Engineer: The target is the enamine deaminase RidA (YjgF/YER057c/UK114 family) from Flavobacteriaceae: MTLKLKNKKIGIKEFIHLIVSILSLNLAFGQNPEESKFKKQNIGGGAEWNYSEAVKISDFSELLFISGQVPITNQGKVPSNIKDQCTVAWSNVEAQLKEADMTLDNLVKVTFFVSDRKYLREVGQLREQNLLNIKPALTIVITGIYNENWLLEIEAIAAK

The starting minibinder is: ERIYQDVYFLKTEDPEKAAKEMLEIHRELMREIADALGDPSVEDPSNNRLIPIILPDGKLKLRIVSQSKNIFAAQRMLFSQIAKVYNQ

A model of the two together, with the target as the first chain:
């Protein structure tokens, strides 16, 4: 695989060596001139919970409000089963974070709108897989969703 | 203690083949870091991991995971460039 960096093409092994050299220099000198003052404090919840009772943020420079993400693929398709819909809706949240140069670690609040109680097992699995170490403030409600084929919708707020 | 995570989306006609290649590339990065730091625990999947996920639309999602902020940054440098190549 050949990578393009600043209009130069390099092999993957050469790029790995460059990355390792940068890592070694950063560890040796230990300084980072642009350190964020952003603080995220998780309040409440047990160590094994995948949410917090509250999340306090301070000294942030950016807020991101993520509209409710529905289980529609980039090709406009809606999967027929809840497991695939969970994967698609969550991946749409992740795509918005990526567009904003943020990660899951920036999540502050997540809201799940779920069309039927029978889907809560799969929503619970999605939460365990993705939120255990993030522990956002969390709301889950059972409610009608704009399109009857959408079994869930996920809204989020992030900061950095 | 702290877990660092990020995701990358790759457009590919063969997501299964791409997933195997990304796992091999990740292992190579981890091996090189382990050697440079003299720390074989870097190669332990509980400390640093790549998780490929084939989405229902056929795209490949790569989830990178690390307990080290510095090794996480190294993973991000590599996979952000790989994603740019795949998505051109």
């Amino acid at each position: 695989m050949t990578l393009k960096l600043k209009n130069k093409k390099i092999g993957i092994k050469e790029f790995i060596h460059l990355i390792v050299s940068i890592l070694s220099l950063n560890l040796a000198f230990g300084q980072n001139p642009e350190e964020s003052k952003f603080k995220k404090q998780n309040i409440g919840g047990g160590a094994e919970w995948n949410y917090s009772e509250a999340v306090k943020i301070s000294d942030f420079s950016e807020l991101l409000f993520i509209s409710g993400q529905v289980p529609i693929t980039n090709q406009g398709k809606v999967p027929s089963n809840i497991k695939d819909q969970c994967t698609v809706a969550w991946s749409n949240v992740e795509a918005q974070l990526k567009e904003a140069d943020m990660t899951l670690d920036n999540l502050v609040k997540v809201t799940f709108f779920v069309s039927d109680r029978k889907y809560l097992r799969e929503v619970g699995q999605l939460r365990e897989q993705n939120l255990l170490n993030i522990k956002p403030a969390l709301t889950i409600v059972i409610t009608g969703i704009y399109n009857e084929n959408w079994l869930l919708e996920i809204e989020a707020i992030a900061a950095k | 203690e702290r877990i660092y995570q990020d995701v990358y989306f790759l457009k590919t006609e063969d997501p299964e083949k791409a997933a195997k290649e990304m796992l091999e590339i990740h292992r190579e990065l981890m091996r090189e870091i382990a050697d440079a730091l003299g720390d074989p625990s870097v190669e332990d999947p509980s400390n640093n991991r790549l998780i490929p996920i084939i989405l229902p639309d056929g795209k490949l999602k790569l989830r990178i995971v690390s307990q080290s902020k510095n090794i996480f940054a190294a993973q991000r440098m590599l996979f952000s460039q790989i994603a740019k190549v795949y998505n051109q």

Analyst: All structures and binding changes here are computed predictions, unconfirmed by measurement.

Engineer: What does Val7Tyr + Gln81Phe + Tyr86Phe in the binder do to affinity?

Analyst: It sharply lowers predicted affinity. Originally, strand residue Val7 meets target Glu94 and hydrogen-bonds through the backbone to Lys98, while helix residues Gln81 and Tyr86 meet target Phe15 and Met1. This candidate has no reliable modelled placement, so its contacts cannot explain the loss.

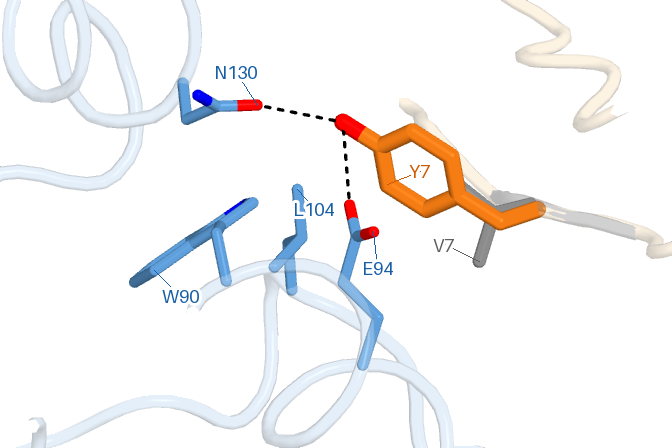
Val7Tyr near target Trp90, Glu94, Leu104 and Asn130, with the old side chain gray, the new one orange and target residues blue. Here and below, any dashes link polar atoms that lie close in one sampled model; only those that persist from model to model count as bonds in the text.

Engineer: What is the net effect of Asn47Lys + Ala73His?

Analyst: A predicted gain in binding. Neither loop position 47 nor helix position 73 holds a consistent target contact before or after, so the reason is unclear. This candidate becomes the parent sequence.

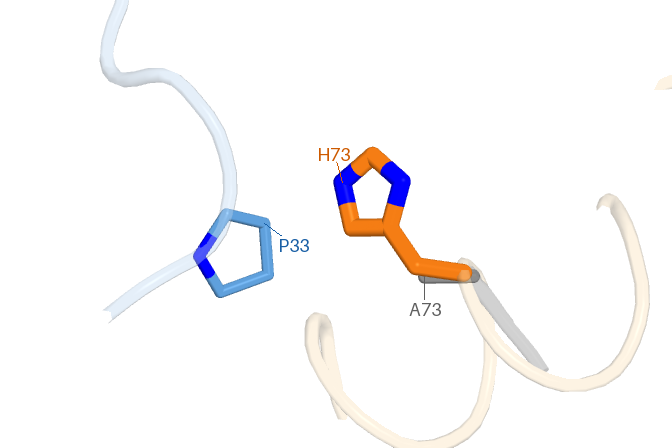
Ala73His near target Pro33.

Engineer: If built, would Ile3Thr + Lys69Pro + Val85Asn beat the parent sequence?

Analyst: Most likely, yes. Loop position 3 stays against target Asn133. In the second helix, Lys69 only grazes target Glu35, whereas Pro69 rests against Asn32 and Glu34. Asn85, unlike valine, engages target Leu3 and Lys4, hydrogen-bonding to the latter's backbone. Better seating of both helix ends may help, though no edit is isolated. All three carry forward.

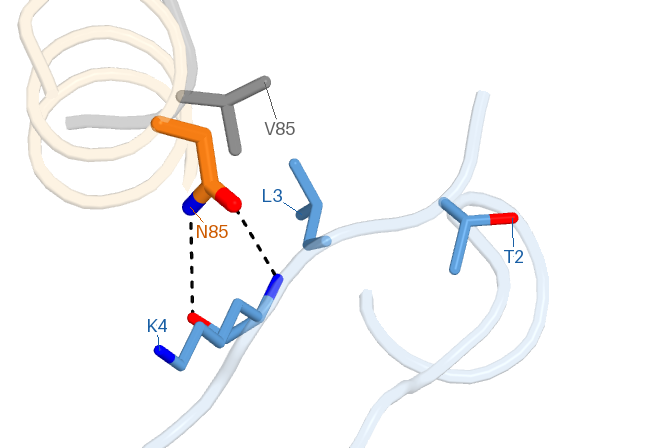
Val85Asn beside target Thr2, Leu3 and Lys4.

Engineer: How does Arg2Asn + Asp57Lys affect affinity?

Analyst: Predicted affinity falls steeply. Neutral Asn2 loses arginine's salt bridge to target Asp105. In another binder loop, Asp57 touches target Thr73 and Gln75, but the oppositely charged lysine keeps only Gln75. Either change could be costly.

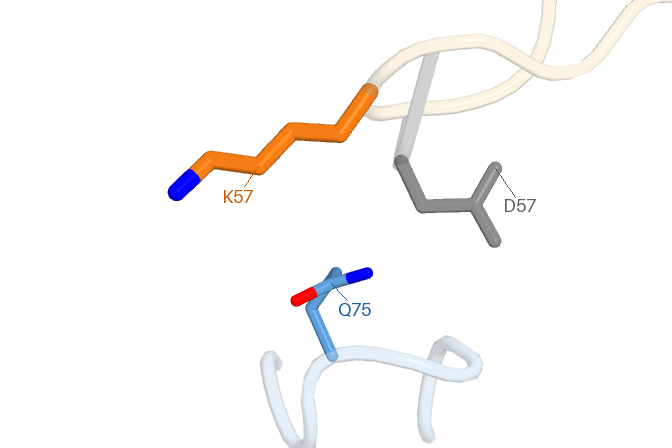
Asp57Lys near target Gln75, with the old binder laid onto the new pose.

Engineer: What is the net result of Phe9Tyr + Ile71Leu + Tyr86Leu?

Analyst: A large predicted loss. On the first strand, Phe9 lies against target Glu94 and Ala95; tyrosine instead hydrogen-bonds to Glu94 and the Ser91 backbone. Helix residue Leu71 meets target Leu23 more fully, but Leu86 loses target Met1, and binder Arg2 loses its salt bridge. The new hydrogen bonds apparently don't compensate.

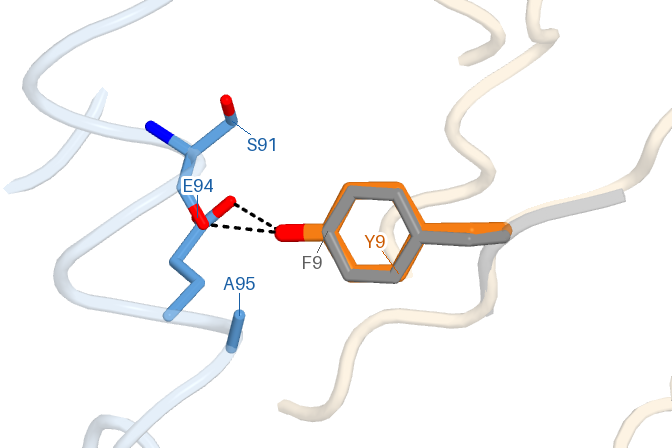
Phe9Tyr beside target Ser91, Glu94 and Ala95.

Engineer: Would Arg2Lys + Asn85Ser + Gln88Glu outdo the parent sequence?

Analyst: Probably not; they are predicted to be about even. Lys2 preserves the salt bridge to target Asp105, and terminal position 88 stays unengaged. The shorter Ser85 only brushes target Thr2 and Leu3, suggesting asparagine's hydrogen bond is dispensable. The parent sequence stays.

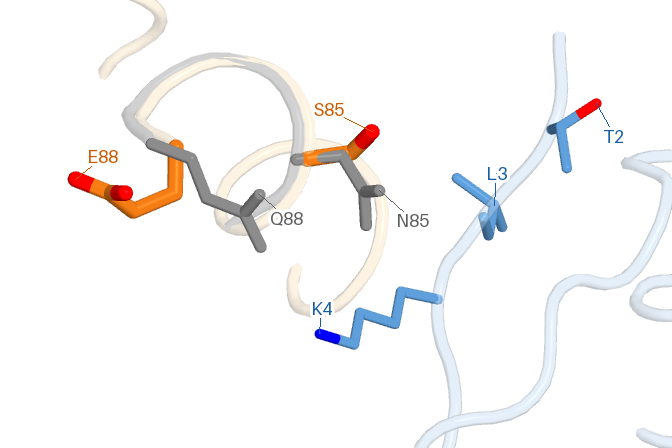
Asn85Ser + Gln88Glu near target Thr2, Leu3 and Lys4.

Engineer: What does Thr3Val + Asp57Ser + Phe72Leu do to affinity?

Analyst: It greatly reduces it in the predictions. Val3 still meets target Asn133, but Ser57 keeps Thr73 without Gln75. In the second helix, Leu72 hardly reaches target Glu34, which the phenylalanine rests against. The smaller side chains may cover too little surface.

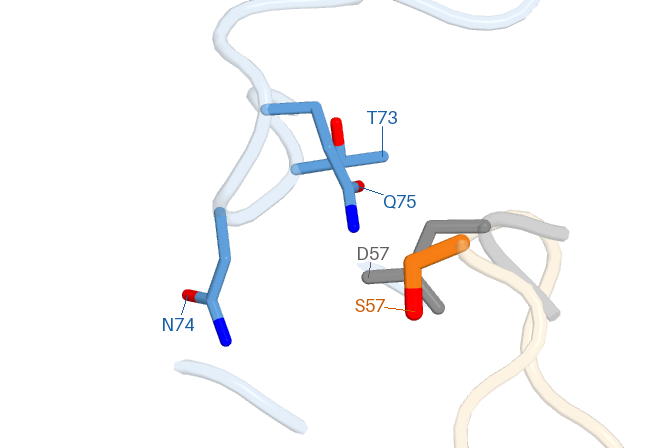
Asp57Ser beside target Thr73, Asn74 and Gln75.

Engineer: Where does Asp6Leu + Leu29Phe + Asn70Gln leave binding overall?

Analyst: At a large predicted loss. Gln70 keeps asparagine's contact with target Leu27 and hydrogen bond to the Gln31 backbone. In the first helix, Phe29 extends beyond target Ile16 to Ile19 and Val20. But strand residue Leu6 cannot form aspartate's salt bridge with target Lys98, and binder Val7's backbone bond there disappears too. Losing that polar anchoring may outweigh the added hydrophobic contact.

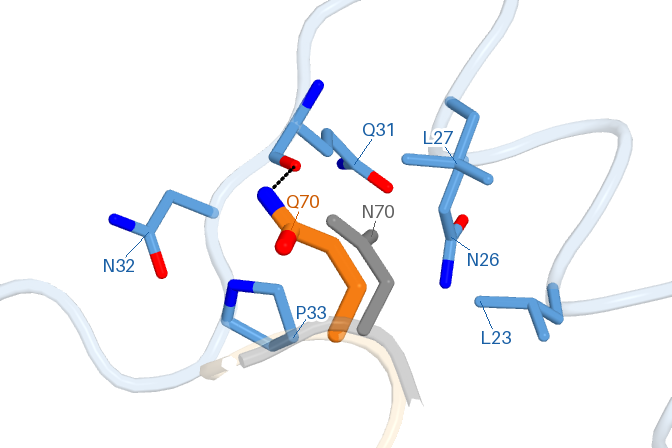
Asn70Gln among target Leu23, Leu27, Gln31 and their neighbours.

Engineer: Would Val7Ile + Arg76Gln + Gln81Glu bind better than the parent sequence?

Analyst: Probably not; it is expected to fall short. Ile7 preserves valine's contacts. In the second helix, Gln76 loses arginine's salt bridge to target Glu34, and Glu81 loses target Leu3 and the hydrogen bond to the Lys4 backbone. Glutamate lacks glutamine's amide donor, which may explain that missing bond.

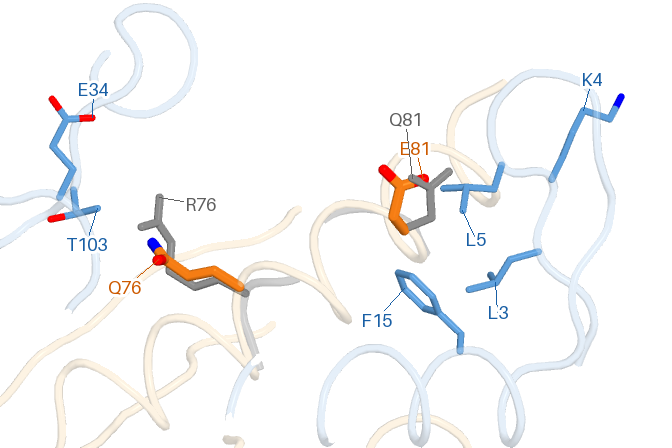
Gln81Glu + Arg76Gln near target Leu3, Lys4, Phe15 and Glu34.

Engineer: What happens to affinity with Arg2Gly + Arg76Tyr + Gln88Arg?

Analyst: It drops heavily in the model. The salt bridges to target Asp105 and Glu34 both vanish, while Arg88 merely skims target Lys4. Positive charge plausibly matters where it has an acidic partner.

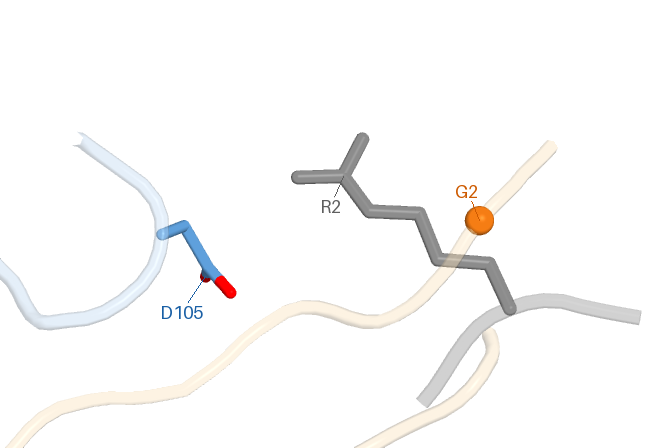
Arg2Gly near target Asp105.

Engineer: On balance, what does Phe9Lys + Asp57Leu + Lys59His do?

Analyst: It brings a large predicted loss, with no dependable binding arrangement. The edits remove the ring lying against target Glu94 and Ala95, the aspartate beside Thr73 and Gln75, and a strand lysine that grazes Asn74. Which matters most is unresolved.

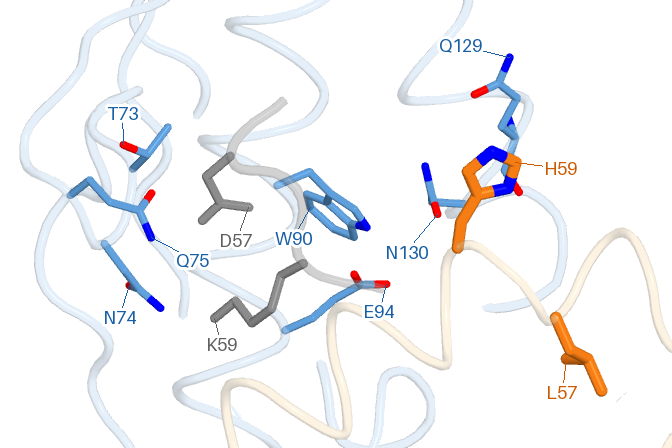
Asp57Leu + Lys59His near target Thr73, Asn74 and Gln75, with the variant laid onto the earlier design's pose.

Engineer: Would Leu55Ile + Lys59Arg + Pro69Ser surpass the parent sequence?

Analyst: Probably not; it is predicted to fall far short. Strand residue Ile55 loosens leucine's contact with target Ser91, Arg59 remains peripheral, and Ser69 loses target Asn32 and Glu34. Binder Arg2's salt bridge also goes. Proline's rigid ring may suit position 69 better than serine does.

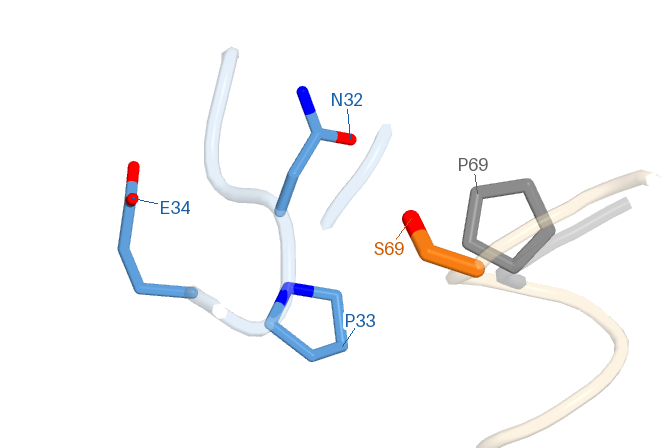
Pro69Ser near target Asn32, Pro33 and Glu34.

Engineer: How does affinity respond to Tyr8Glu + Asn85Asp?

Analyst: Predicted affinity declines. Strand residue Glu8 replaces tyrosine's packing against target Lys98 with a salt bridge, and Asp85 keeps asparagine's contacts. However, binder Arg63 loses a salt bridge to target Glu94, and binder Arg76 sits near the like-charged Lys98. These shifts may outweigh the new pairing.

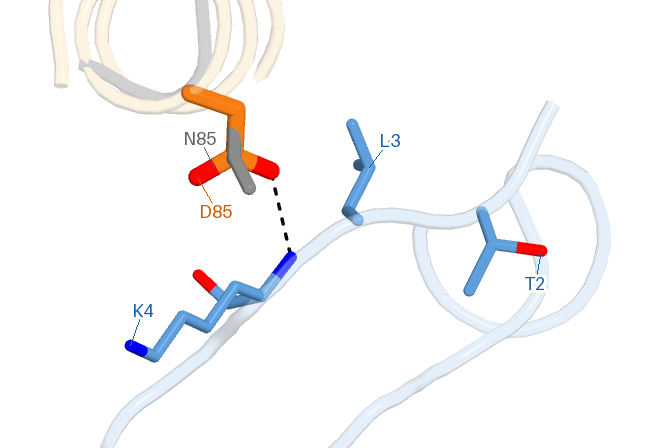
Asn85Asp beside target Thr2, Leu3 and Lys4.

Engineer: What is the net effect of Met22Ala + Ile53Gln + Lys59His?

Analyst: A computed gain in binding. Helix residue Ala22 drops methionine's faint contact with target Met1. On the strands, Gln53 newly brushes target Thr87, and position 59's light touch moves from Asn74 to Gln75. Some packing elsewhere is lost, so contacts don't explain the gain. This becomes the parent sequence.

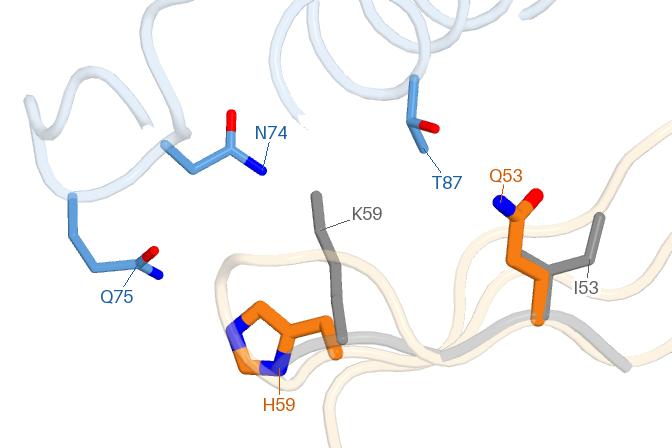
Lys59His + Ile53Gln near target Asn74, Gln75 and Thr87.

Engineer: If built, would Tyr8Leu + Asp57Glu + Asn70Ala beat that parent sequence?

Analyst: Probably not; weaker binding is predicted. Glu57 retains target Thr73 and Gln75, but Leu8 scarcely reaches target Lys98. Ala70 stays against target Leu23 and Leu27 yet cannot hydrogen-bond to Gln31 as asparagine does. The missing ring and amide are plausible causes.

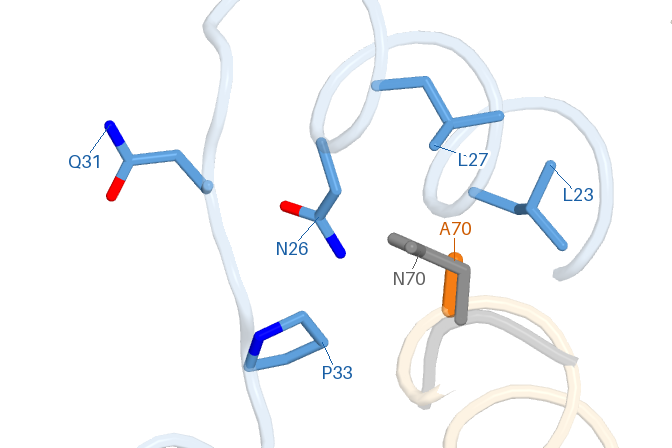
Asn70Ala near target Leu23, Leu27 and Gln31.

Engineer: Which design is best overall?

Analyst: The one carrying Asn47Lys + Ala73His, Ile3Thr + Lys69Pro + Val85Asn and Met22Ala + Ile53Gln + Lys59His. It has a confidently modelled interface and is predicted to bind far better than the start: ERTYQDVYFLKTEDPEKAAKEALEIHRELMREIADALGDPSVEDPSKNRLIPQILPDGHLKLRIVSQSPNIFHAQRMLFSQIAKNYNQ

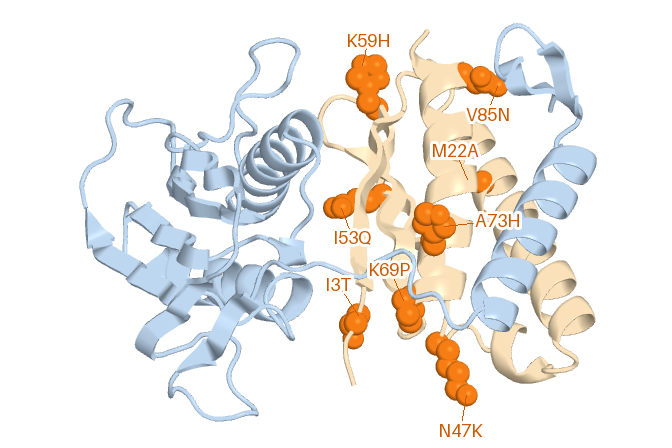
The final complex, with the target pale blue, the binder pale orange and side chains differing from the start as orange spheres.

Engineer: What does this target want from a binder?

Analyst: The predictions favor hydrophobic binder residues, including Ile25, Ile33, Leu37, Met77 and Leu78, along the target helix from Ile12 to Leu27. They also favor matched charges: arginine or lysine at position 2 for target Asp105, Asp6 for Lys98, Lys61 for Glu94 and Arg76 for Glu34.

On the binder's first strand, they favor compact Val7 with aromatic Tyr8 and Phe9. In its second helix, Pro69, Phe72 and His73 gather around target Glu34, histidine hydrogen-bonding to it in the final model, while the amides of Asn70 and Gln81 bond to the target's backbone.

The predictions argue against removing those charges, shrinking the rings or replacing Asp57, and extra contacts alone don't ensure a gain. Since every candidate combines edits, each single-position preference remains an inference.